Designing a nanobody against PAI 2

The target is protease synthase and sporulation protein PAI 2 from Rhodobacterales. Its site is largely helical, mixing hydrophobic side chains with charged ones, and is bordered by loops and strands.

Target sequence: MHPNPAFRQADTARNIAFARAQGFGLLAVATGGAPLISHIPFLLSEDGTRAEFHLVRSNPIARLMSDPLPARLAVQGPHSYVSPDWYGVEDQVPTWNYVAVHLVGQVRLQPQERMRDLLDRQSAEFEARLAPKPEWRAEKMTPDVLERMMRQIVPCEMQVDEIAGTWKLGQNKPEDVRLRAADPLAAAGQGQEVEVLAGLMREPPA

Starting nanobody sequence: QVQLQESGGGLVQPGGSLRLSCAASGTTSRLYVAGWYRQAPGKERELVASIIFGAIKDYAESVEGRFTISRDNVKNTLYLQMNSLKPEDTAMYYCRDAARNSWGQGTQVTVSS

In silico complex, binder last:
Amino acid sequence: MHPNPAFRQADTARNIAFARAQGFGLLAVATGGAPLISHIPFLLSEDGTRAEFHLVRSNPIARLMSDPLPARLAVQGPHSYVSPDWYGVEDQVPTWNYVAVHLVGQVRLQPQERMRDLLDRQSAEFEARLAPKPEWRAEKMTPDVLERMMRQIVPCEMQVDEIAGTWKLGQNKPEDVRLRAADPLAAAGQGQEVEVLAGLMREPPA
Amino acid sequence: QVQLQESGGGLVQPGGSLRLSCAASGTTSRLYVAGWYRQAPGKERELVASIIFGAIKDYAESVEGRFTISRDNVKNTLYLQMNSLKPEDTAMYYCRDAARNSWGQGTQVTVSS
Repeated sequence: MHPNPAFRQADTARNIAFARAQGFGLLAVATGGAPLISHIPFLLSEDGTRAEFHLVRSNPIARLMSDPLPARLAVQGPHSYVSPDWYGVEDQVPTWNYVAVHLVGQVRLQPQERMRDLLDRQSAEFEARLAPKPEWRAEKMTPDVLERMMRQIVPCEMQVDEIAGTWKLGQNKPEDVRLRAADPLAAAGQGQEVEVLAGLMREPPA
Repeated sequence: QVQLQESGGGLVQPGGSLRLSCAASGTTSRLYVAGWYRQAPGKERELVASIIFGAIKDYAESVEGRFTISRDNVKNTLYLQMNSLKPEDTAMYYCRDAARNSWGQGTQVTVSS
């Protein structure tokens, strides 16, 4: 996480709400060499202590999970380059503003019998975000096809021991300087979800 | 461009309640960074309550404990539940989508006996 305390003042509830709203992240595990990484959708409990996801059975991370395995789930949010020219004051440097949350803990396999319930809950969560579209449900699939597909994946759980967040939004700068940069960032930013990032620069969390 | 429409304002006696609504149209994106502001005659517009990612809520000291902000993710609608209303809550109330820097036209709340 970013070392500057001004960007790490968001409380745990804020970081949980962000991670739940995203529902997609980068799962990383250490090895003797380069870390293993998988990009995964996930569900996070309201209290932030449990994350649930699935992996394809052949995934190298899944093969390591015969015992609980230390892992980090990095949840990336809005981000953009910020030109120092957008501040309207001298002696500013280029940077990137961003939001990111890390869930840190241990991952383990769950009994295969839980796979259907996890699929139903994951699809319900993401389908609800598409309202008013009628929700897709697994009952639409041919049962044998669904069963064969479910045998290819394994249900997983992370016990979350730590939640750390970075909310780098220019809050170390005077308010007028930060606000002056928000409009050009929204219009010409070089990143993802730049409008949301501009909104956070306009109304940073307390 | 998002369009914001407030409703639910009106005349109410001290101690009464109102619920303001802000419907967002012209986008399928959720109101991730949003809030309610108010402006009394002769005063500057002030933040009343904000909600970020549907759960991170902040309130002005003058309304904390009496007002509750919420968001309906399905309807893409922002709410402000106002309880224990006081004459000093009289103002034009505006919703804002801070991500798009968009404002509604406002809804009047008048608290008077």

Numbering runs sequentially along each chain rather than following an antibody scheme, and every substitution is in the binder. All structures and outcomes here reflect a computer's prediction of the interface, not a laboratory measurement. Each design is built on the running best and compared with it, beginning with the starting nanobody.

1. What does F53Y/D58E/A98L/R100H do? It is predicted to be advantageous and becomes the running best. In CDR2, Y53 keeps target F18 and V196, trades A21, W167 and L200 for P78, and hydrogen-bonds to E193. The longer E58 forms a salt bridge with target R14. In CDR3, L98 retains alanine's contacts with target G199, R202 and E203, while H100 hydrogen-bonds to target E195. The new polar pairings may help, but the four substitutions share the credit.

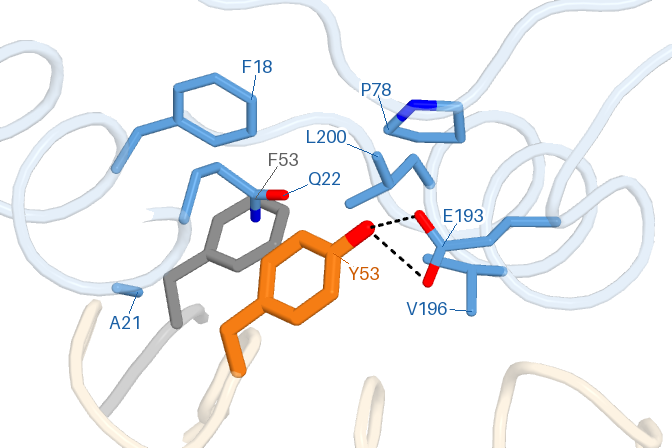
F53Y is shown with the old side chain in gray, the new one in orange and target residues, including F18, E193 and V196, in blue. These views use one predicted model apiece and draw its polar contacts as dashes; the discussion ignores those that don't recur across predictions.

2. How does I56L/E58L/L98I fare? It ranks far lower, and no reliable pose emerges. Leucine cannot keep the salt bridge from binder position 58 to target R14. The other swaps alter branching at CDR2 position 56, beside target A17 and F18, and at position 98, over G199. Any of these could contribute.

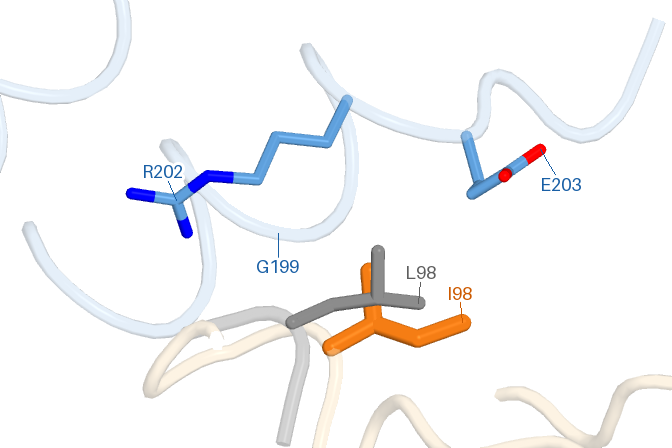
L98I is shown with target G199, R202 and E203.

3. What follows from R96Y in CDR3? Predicted affinity is lower. Binder R96 lies near the like-charged target R202, which tyrosine only grazes, and binder E58 loses its contacts with target P205 and A206. Relieving the repulsion brings no net gain, perhaps because arginine also complements nearby target E203, its salt-bridge partner in the starting design.

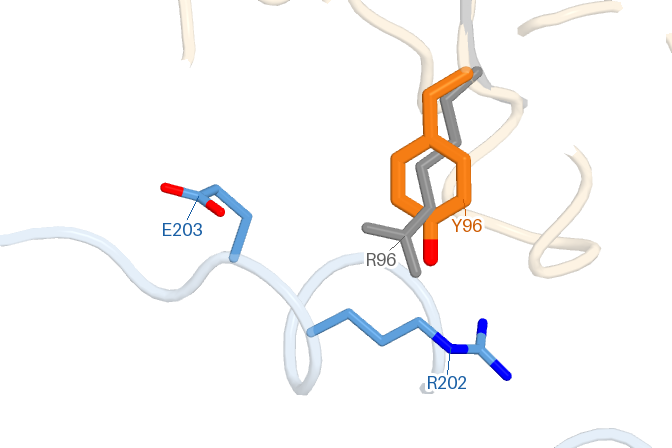
R96Y is shown with target R202 and E203.

4. What is the effect of Y32R in CDR1? It is expected to enhance affinity and is carried forward. Arginine rests against target V196, as tyrosine does, and adds a salt bridge to E193. That charge pairing probably explains the gain, which comes even though binder E58 lets go of target P205 and A206.

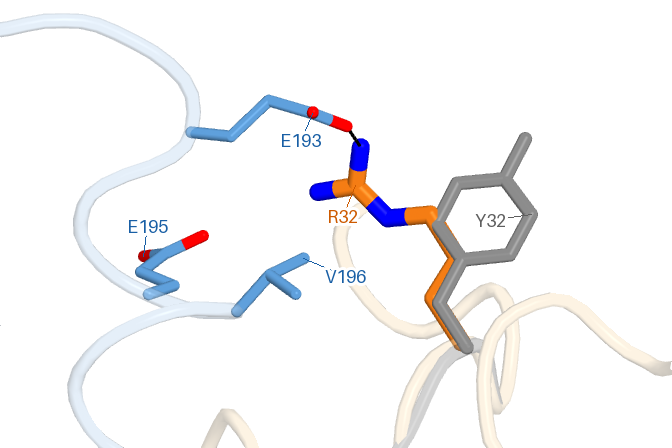
Y32R is shown with target E193, E195 and V196.

5. How does A99V in CDR3 compare? It is computed to be unfavorable. Valine preserves the packing on target E195 and the backbone hydrogen bond to R202, but neighboring binder H100 loses its hydrogen bond to E195. The branched side chain may nudge the loop out of its preferred position.

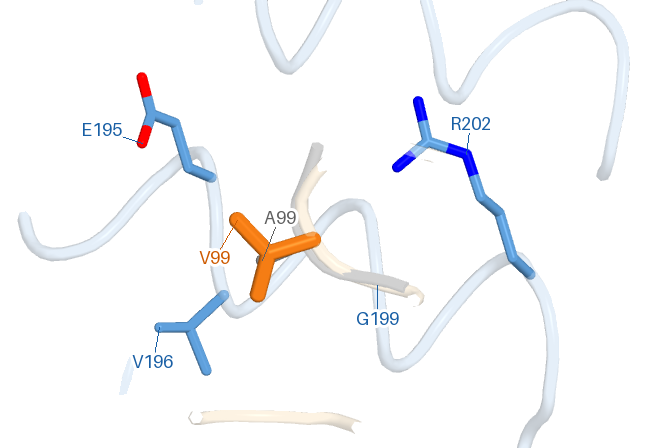
A99V is shown with target E195, V196, G199 and R202.

6. What happens with R32H/I56D/A99T/N101Y? It is predicted to be severely damaging, with no dependable placement of the binder. Histidine is a poor replacement in the salt bridge to target E193, and aspartate brings charge to hydrophobic target A17 and F18. Both CDR3 substitutions add bulk near target R202. Their separate effects are unknown.

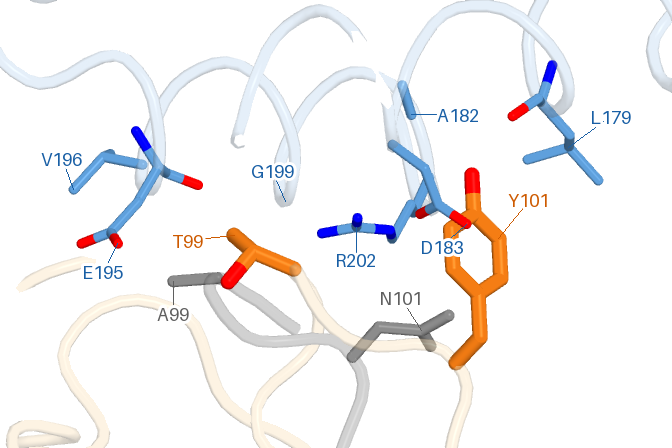
A99T/N101Y is overlaid on the earlier design's pose, with target D183, E195 and R202 among the residues drawn.

7. Where does T28G/V33I/I52L stand? It ranks higher and becomes the running best. In CDR1, position 28 has no lasting target contact either way, and I33 covers target V196, G199 and L200 just as valine does. In CDR2, L52 keeps target L200 and also reaches W167. Fuller hydrophobic packing is a plausible reason, though no substitution is isolated.

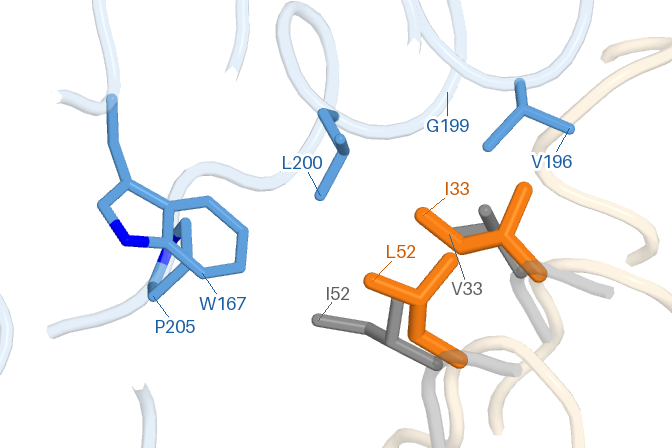
V33I/I52L is shown with target W167, V196, G199 and L200.

8. What comes of R32T/L52I/L98A? Predicted affinity is much lower. Binder T32 still touches target V196 but has no salt bridge to E193, and binder Y53 loses E193 too. I52 exchanges target W167 for P205. A98 keeps leucine's partners, but framework L47 loses target E203. Losing E193 probably matters, alongside the changes in packing.

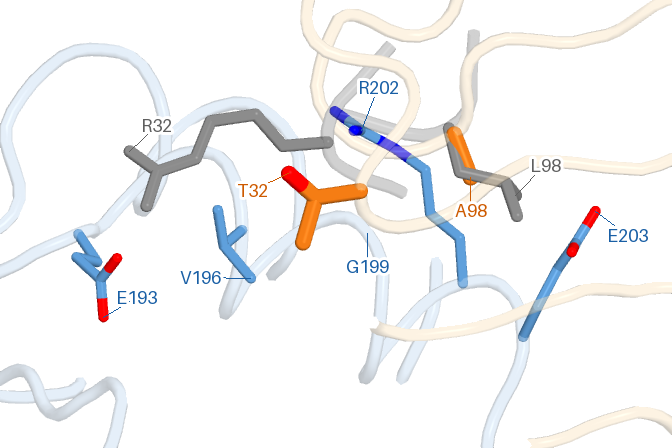
L98A/R32T is shown with target E193, V196, G199 and E203.

9. How does L52I/I56T/N101F perform? It is computed to be strongly unfavorable, and the model settles on no trustworthy pose. The substitutions reshape the side chain facing target W167, add a hydroxyl beside A17 and F18, and place a ring next to R202. This design cannot separate their costs.

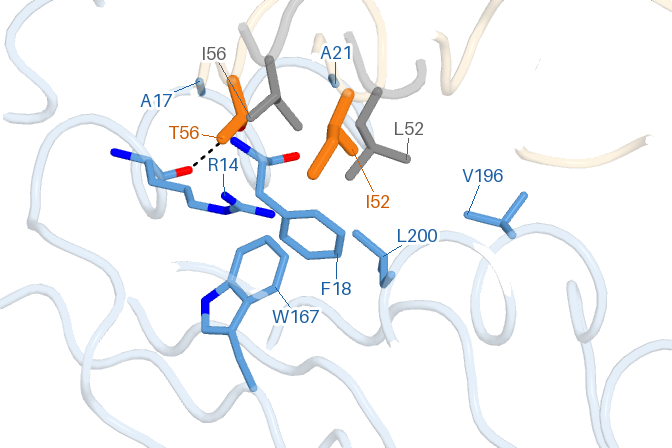
I56T/L52I is shown with target A17, F18, W167 and L200.

10. What about I33P/L52K/N101Q? It ranks far lower, without a convincing bound arrangement. Proline constrains the CDR1 backbone over target V196 and G199, lysine brings charge to hydrophobic W167 and L200, and glutamine lengthens the side chain beside R202. Disruption of the hydrophobic center is a reasonable guess.

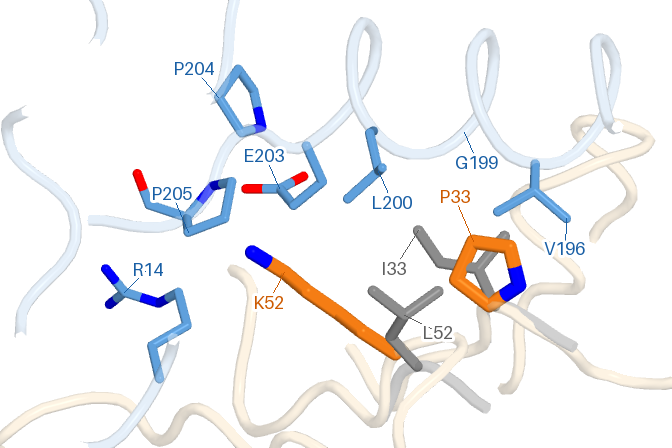
L52K/I33P is overlaid on the earlier design's pose, with target V196, G199 and L200 among the residues drawn.

11. What does R32M/Y53N/R96V bring? It is expected to reduce affinity sharply, and its pose is too uncertain to interpret. It removes the arginines that pair with target E193 and E203, along with the ring against F18 and V196. These combined losses may leave too little to anchor the binder.

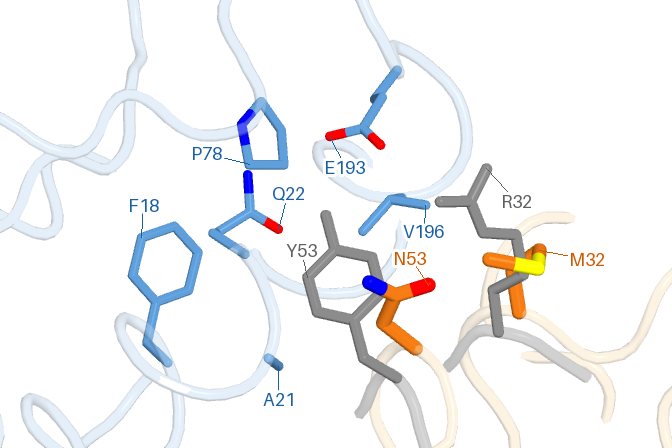
Y53N/R32M is shown with target F18, E193 and V196.

12. How does L52Y/Y53G/E58Y in CDR2 turn out? It is predicted to be very damaging. Binder Y52 reaches target F18, P78, V196 and L200, partly replacing the ring that G53 lacks, but leaves W167. The hydrogen bond from position 53 to target E193 is gone, and Y58 only brushes target R14. The relocated ring apparently cannot offset those losses.

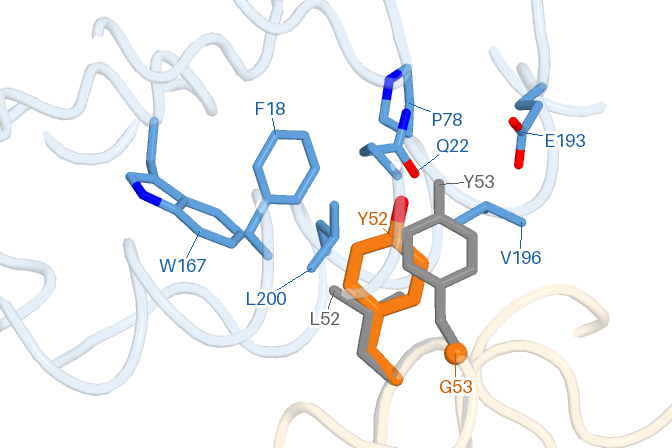
L52Y/Y53G is shown with target F18, P78, W167, E193 and V196.

13. What is the result of I33Y? It is predicted to be tolerated, ranking about level, so the running best keeps isoleucine. Tyrosine leaves target V196 but gains packing and a hydrogen bond to the backbone of target E203. Meanwhile binder R96 loses its E203 salt bridge, and binder L52 and L98 lose some packing. Gains and losses seem to cancel.

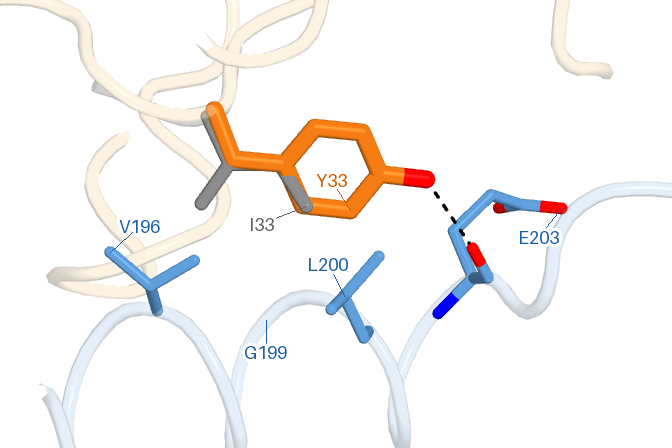
I33Y is shown with target V196, G199, L200 and E203.

14. How does Y53R fare? Predicted affinity is far lower. Arginine forms a salt bridge with target E193 and a hydrogen bond with Q22, but gives up the packing against F18 and V196. Polar contacts alone appear unable to replace the ring.

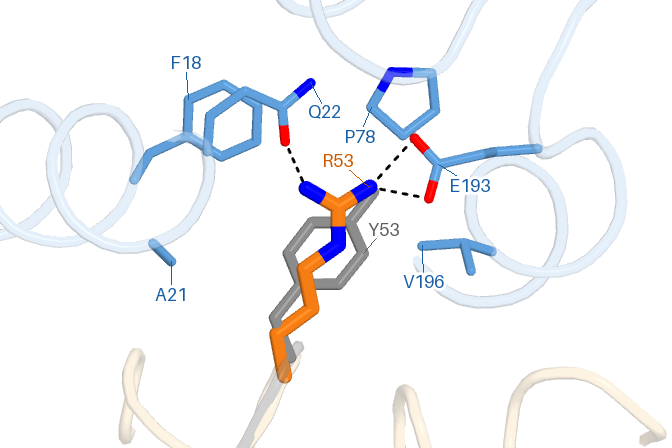
Y53R is shown with target F18, Q22, E193 and V196.

15. What does N101F do by itself? It is computed to be highly unfavorable. Phenylalanine still lies against target R202, but binder A99 loses its backbone hydrogen bond to that residue. The bulky ring may displace CDR3, a cost that could also contribute in designs 6 and 9.

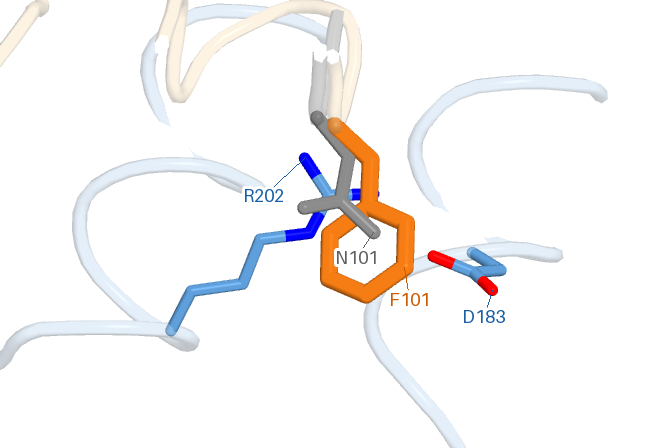
N101F is shown with target D183 and R202.

16. And L98A alone? It ranks much lower. The backbone hydrogen bond to target R202 survives, but packing on G199 and E203 disappears. Binder L47 and L52 also lose target E203 and L200, respectively. Leucine probably fills the space over the glycine and supports the surrounding interface.

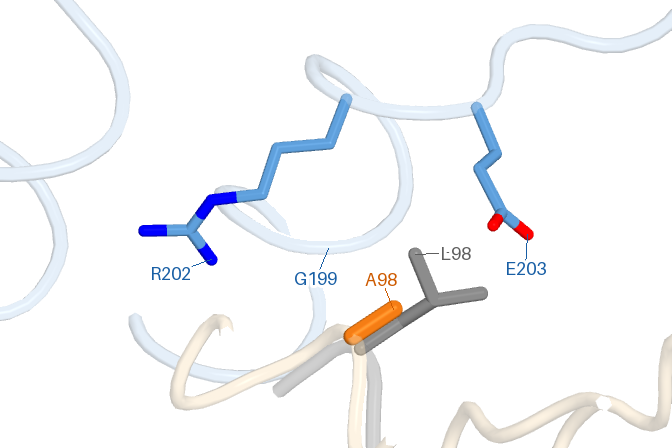
L98A is shown with target G199, R202 and E203.

17. What happens with Y53F/E58D/L98A/H100R, which reverses design 1's substitutions? It is expected to reduce affinity greatly. Binder F53 keeps target F18 and V196 but cannot hydrogen-bond to E193, and A98 loses target G199. D58 still pairs with target R14, while position 100 makes little contact either way. Since L98A alone is so costly, the other reversals cannot be judged separately.

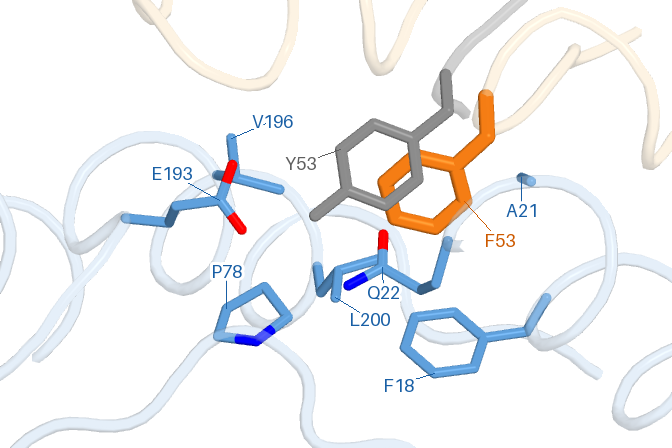
Y53F is shown with target F18, A21, E193 and V196.

18. How does Y53W compare? It is predicted to be severely damaging. Tryptophan contacts target F18, A21, P78, W167 and V196 but abandons E193. Binder R32 loses target V196, and binder L52 loses target W167. The larger ring may crowd its neighbors while sacrificing tyrosine's hydrogen bond.

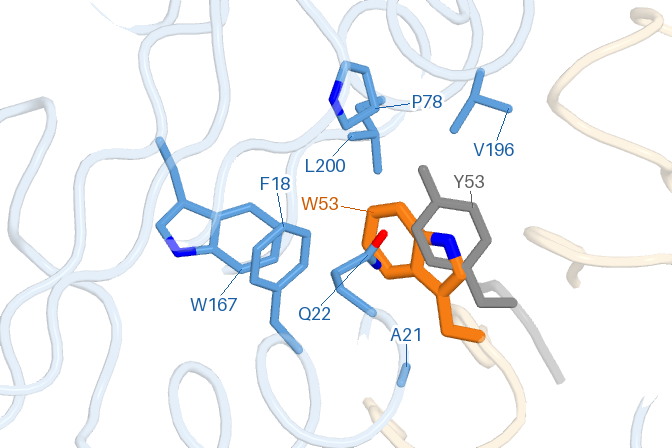
Y53W is shown with target F18, A21, P78, W167 and V196.

The overall best is design 7, carrying T28G/Y32R/V33I/I52L/F53Y/D58E/A98L/R100H. It ranks far higher than the starting nanobody, and its interface is predicted with confidence.

Final sequence: QVQLQESGGGLVQPGGSLRLSCAASGTGSRLRIAGWYRQAPGKERELVASILYGAIKEYAESVEGRFTISRDNVKNTLYLQMNSLKPEDTAMYYCRDLAHNSWGQGTQVTVSS

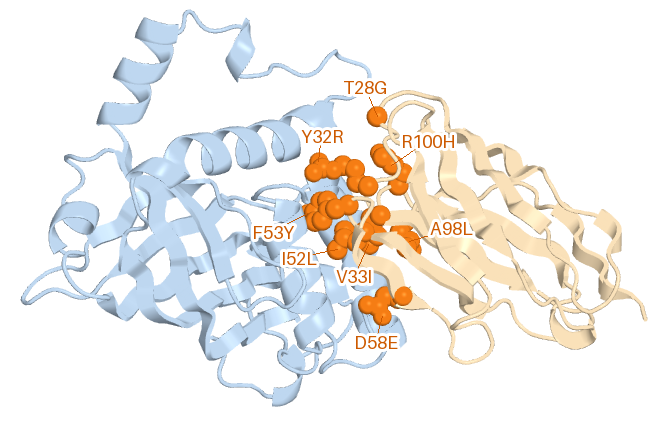
The final complex is shown with the target in pale blue, the binder in pale orange and side chains that differ from the start as orange spheres.

The predictions favor hydrophobic packing edged by matched polar contacts. Single substitutions give the clearest support for binder R32 pairing with target E193, Y53 combining a ring against target F18 and V196 with a hydroxyl for E193, and L98 covering target G199 and E203. In CDR3, they also favor R96 near target E203, a small A99 and a compact N101 beside target R202.

Evidence from combined substitutions suggests keeping aliphatic binder L52 and I56 against target W167, L200, A17 and F18, and an acidic residue at 58 for target R14. Binder position 33 accepts isoleucine or tyrosine over target G199 and L200. The predictions argue against arginine or tryptophan at binder position 53, shrinking 98 to alanine, adding bulk at 99 or 101 and, less certainly, placing charge on the target's hydrophobic patch.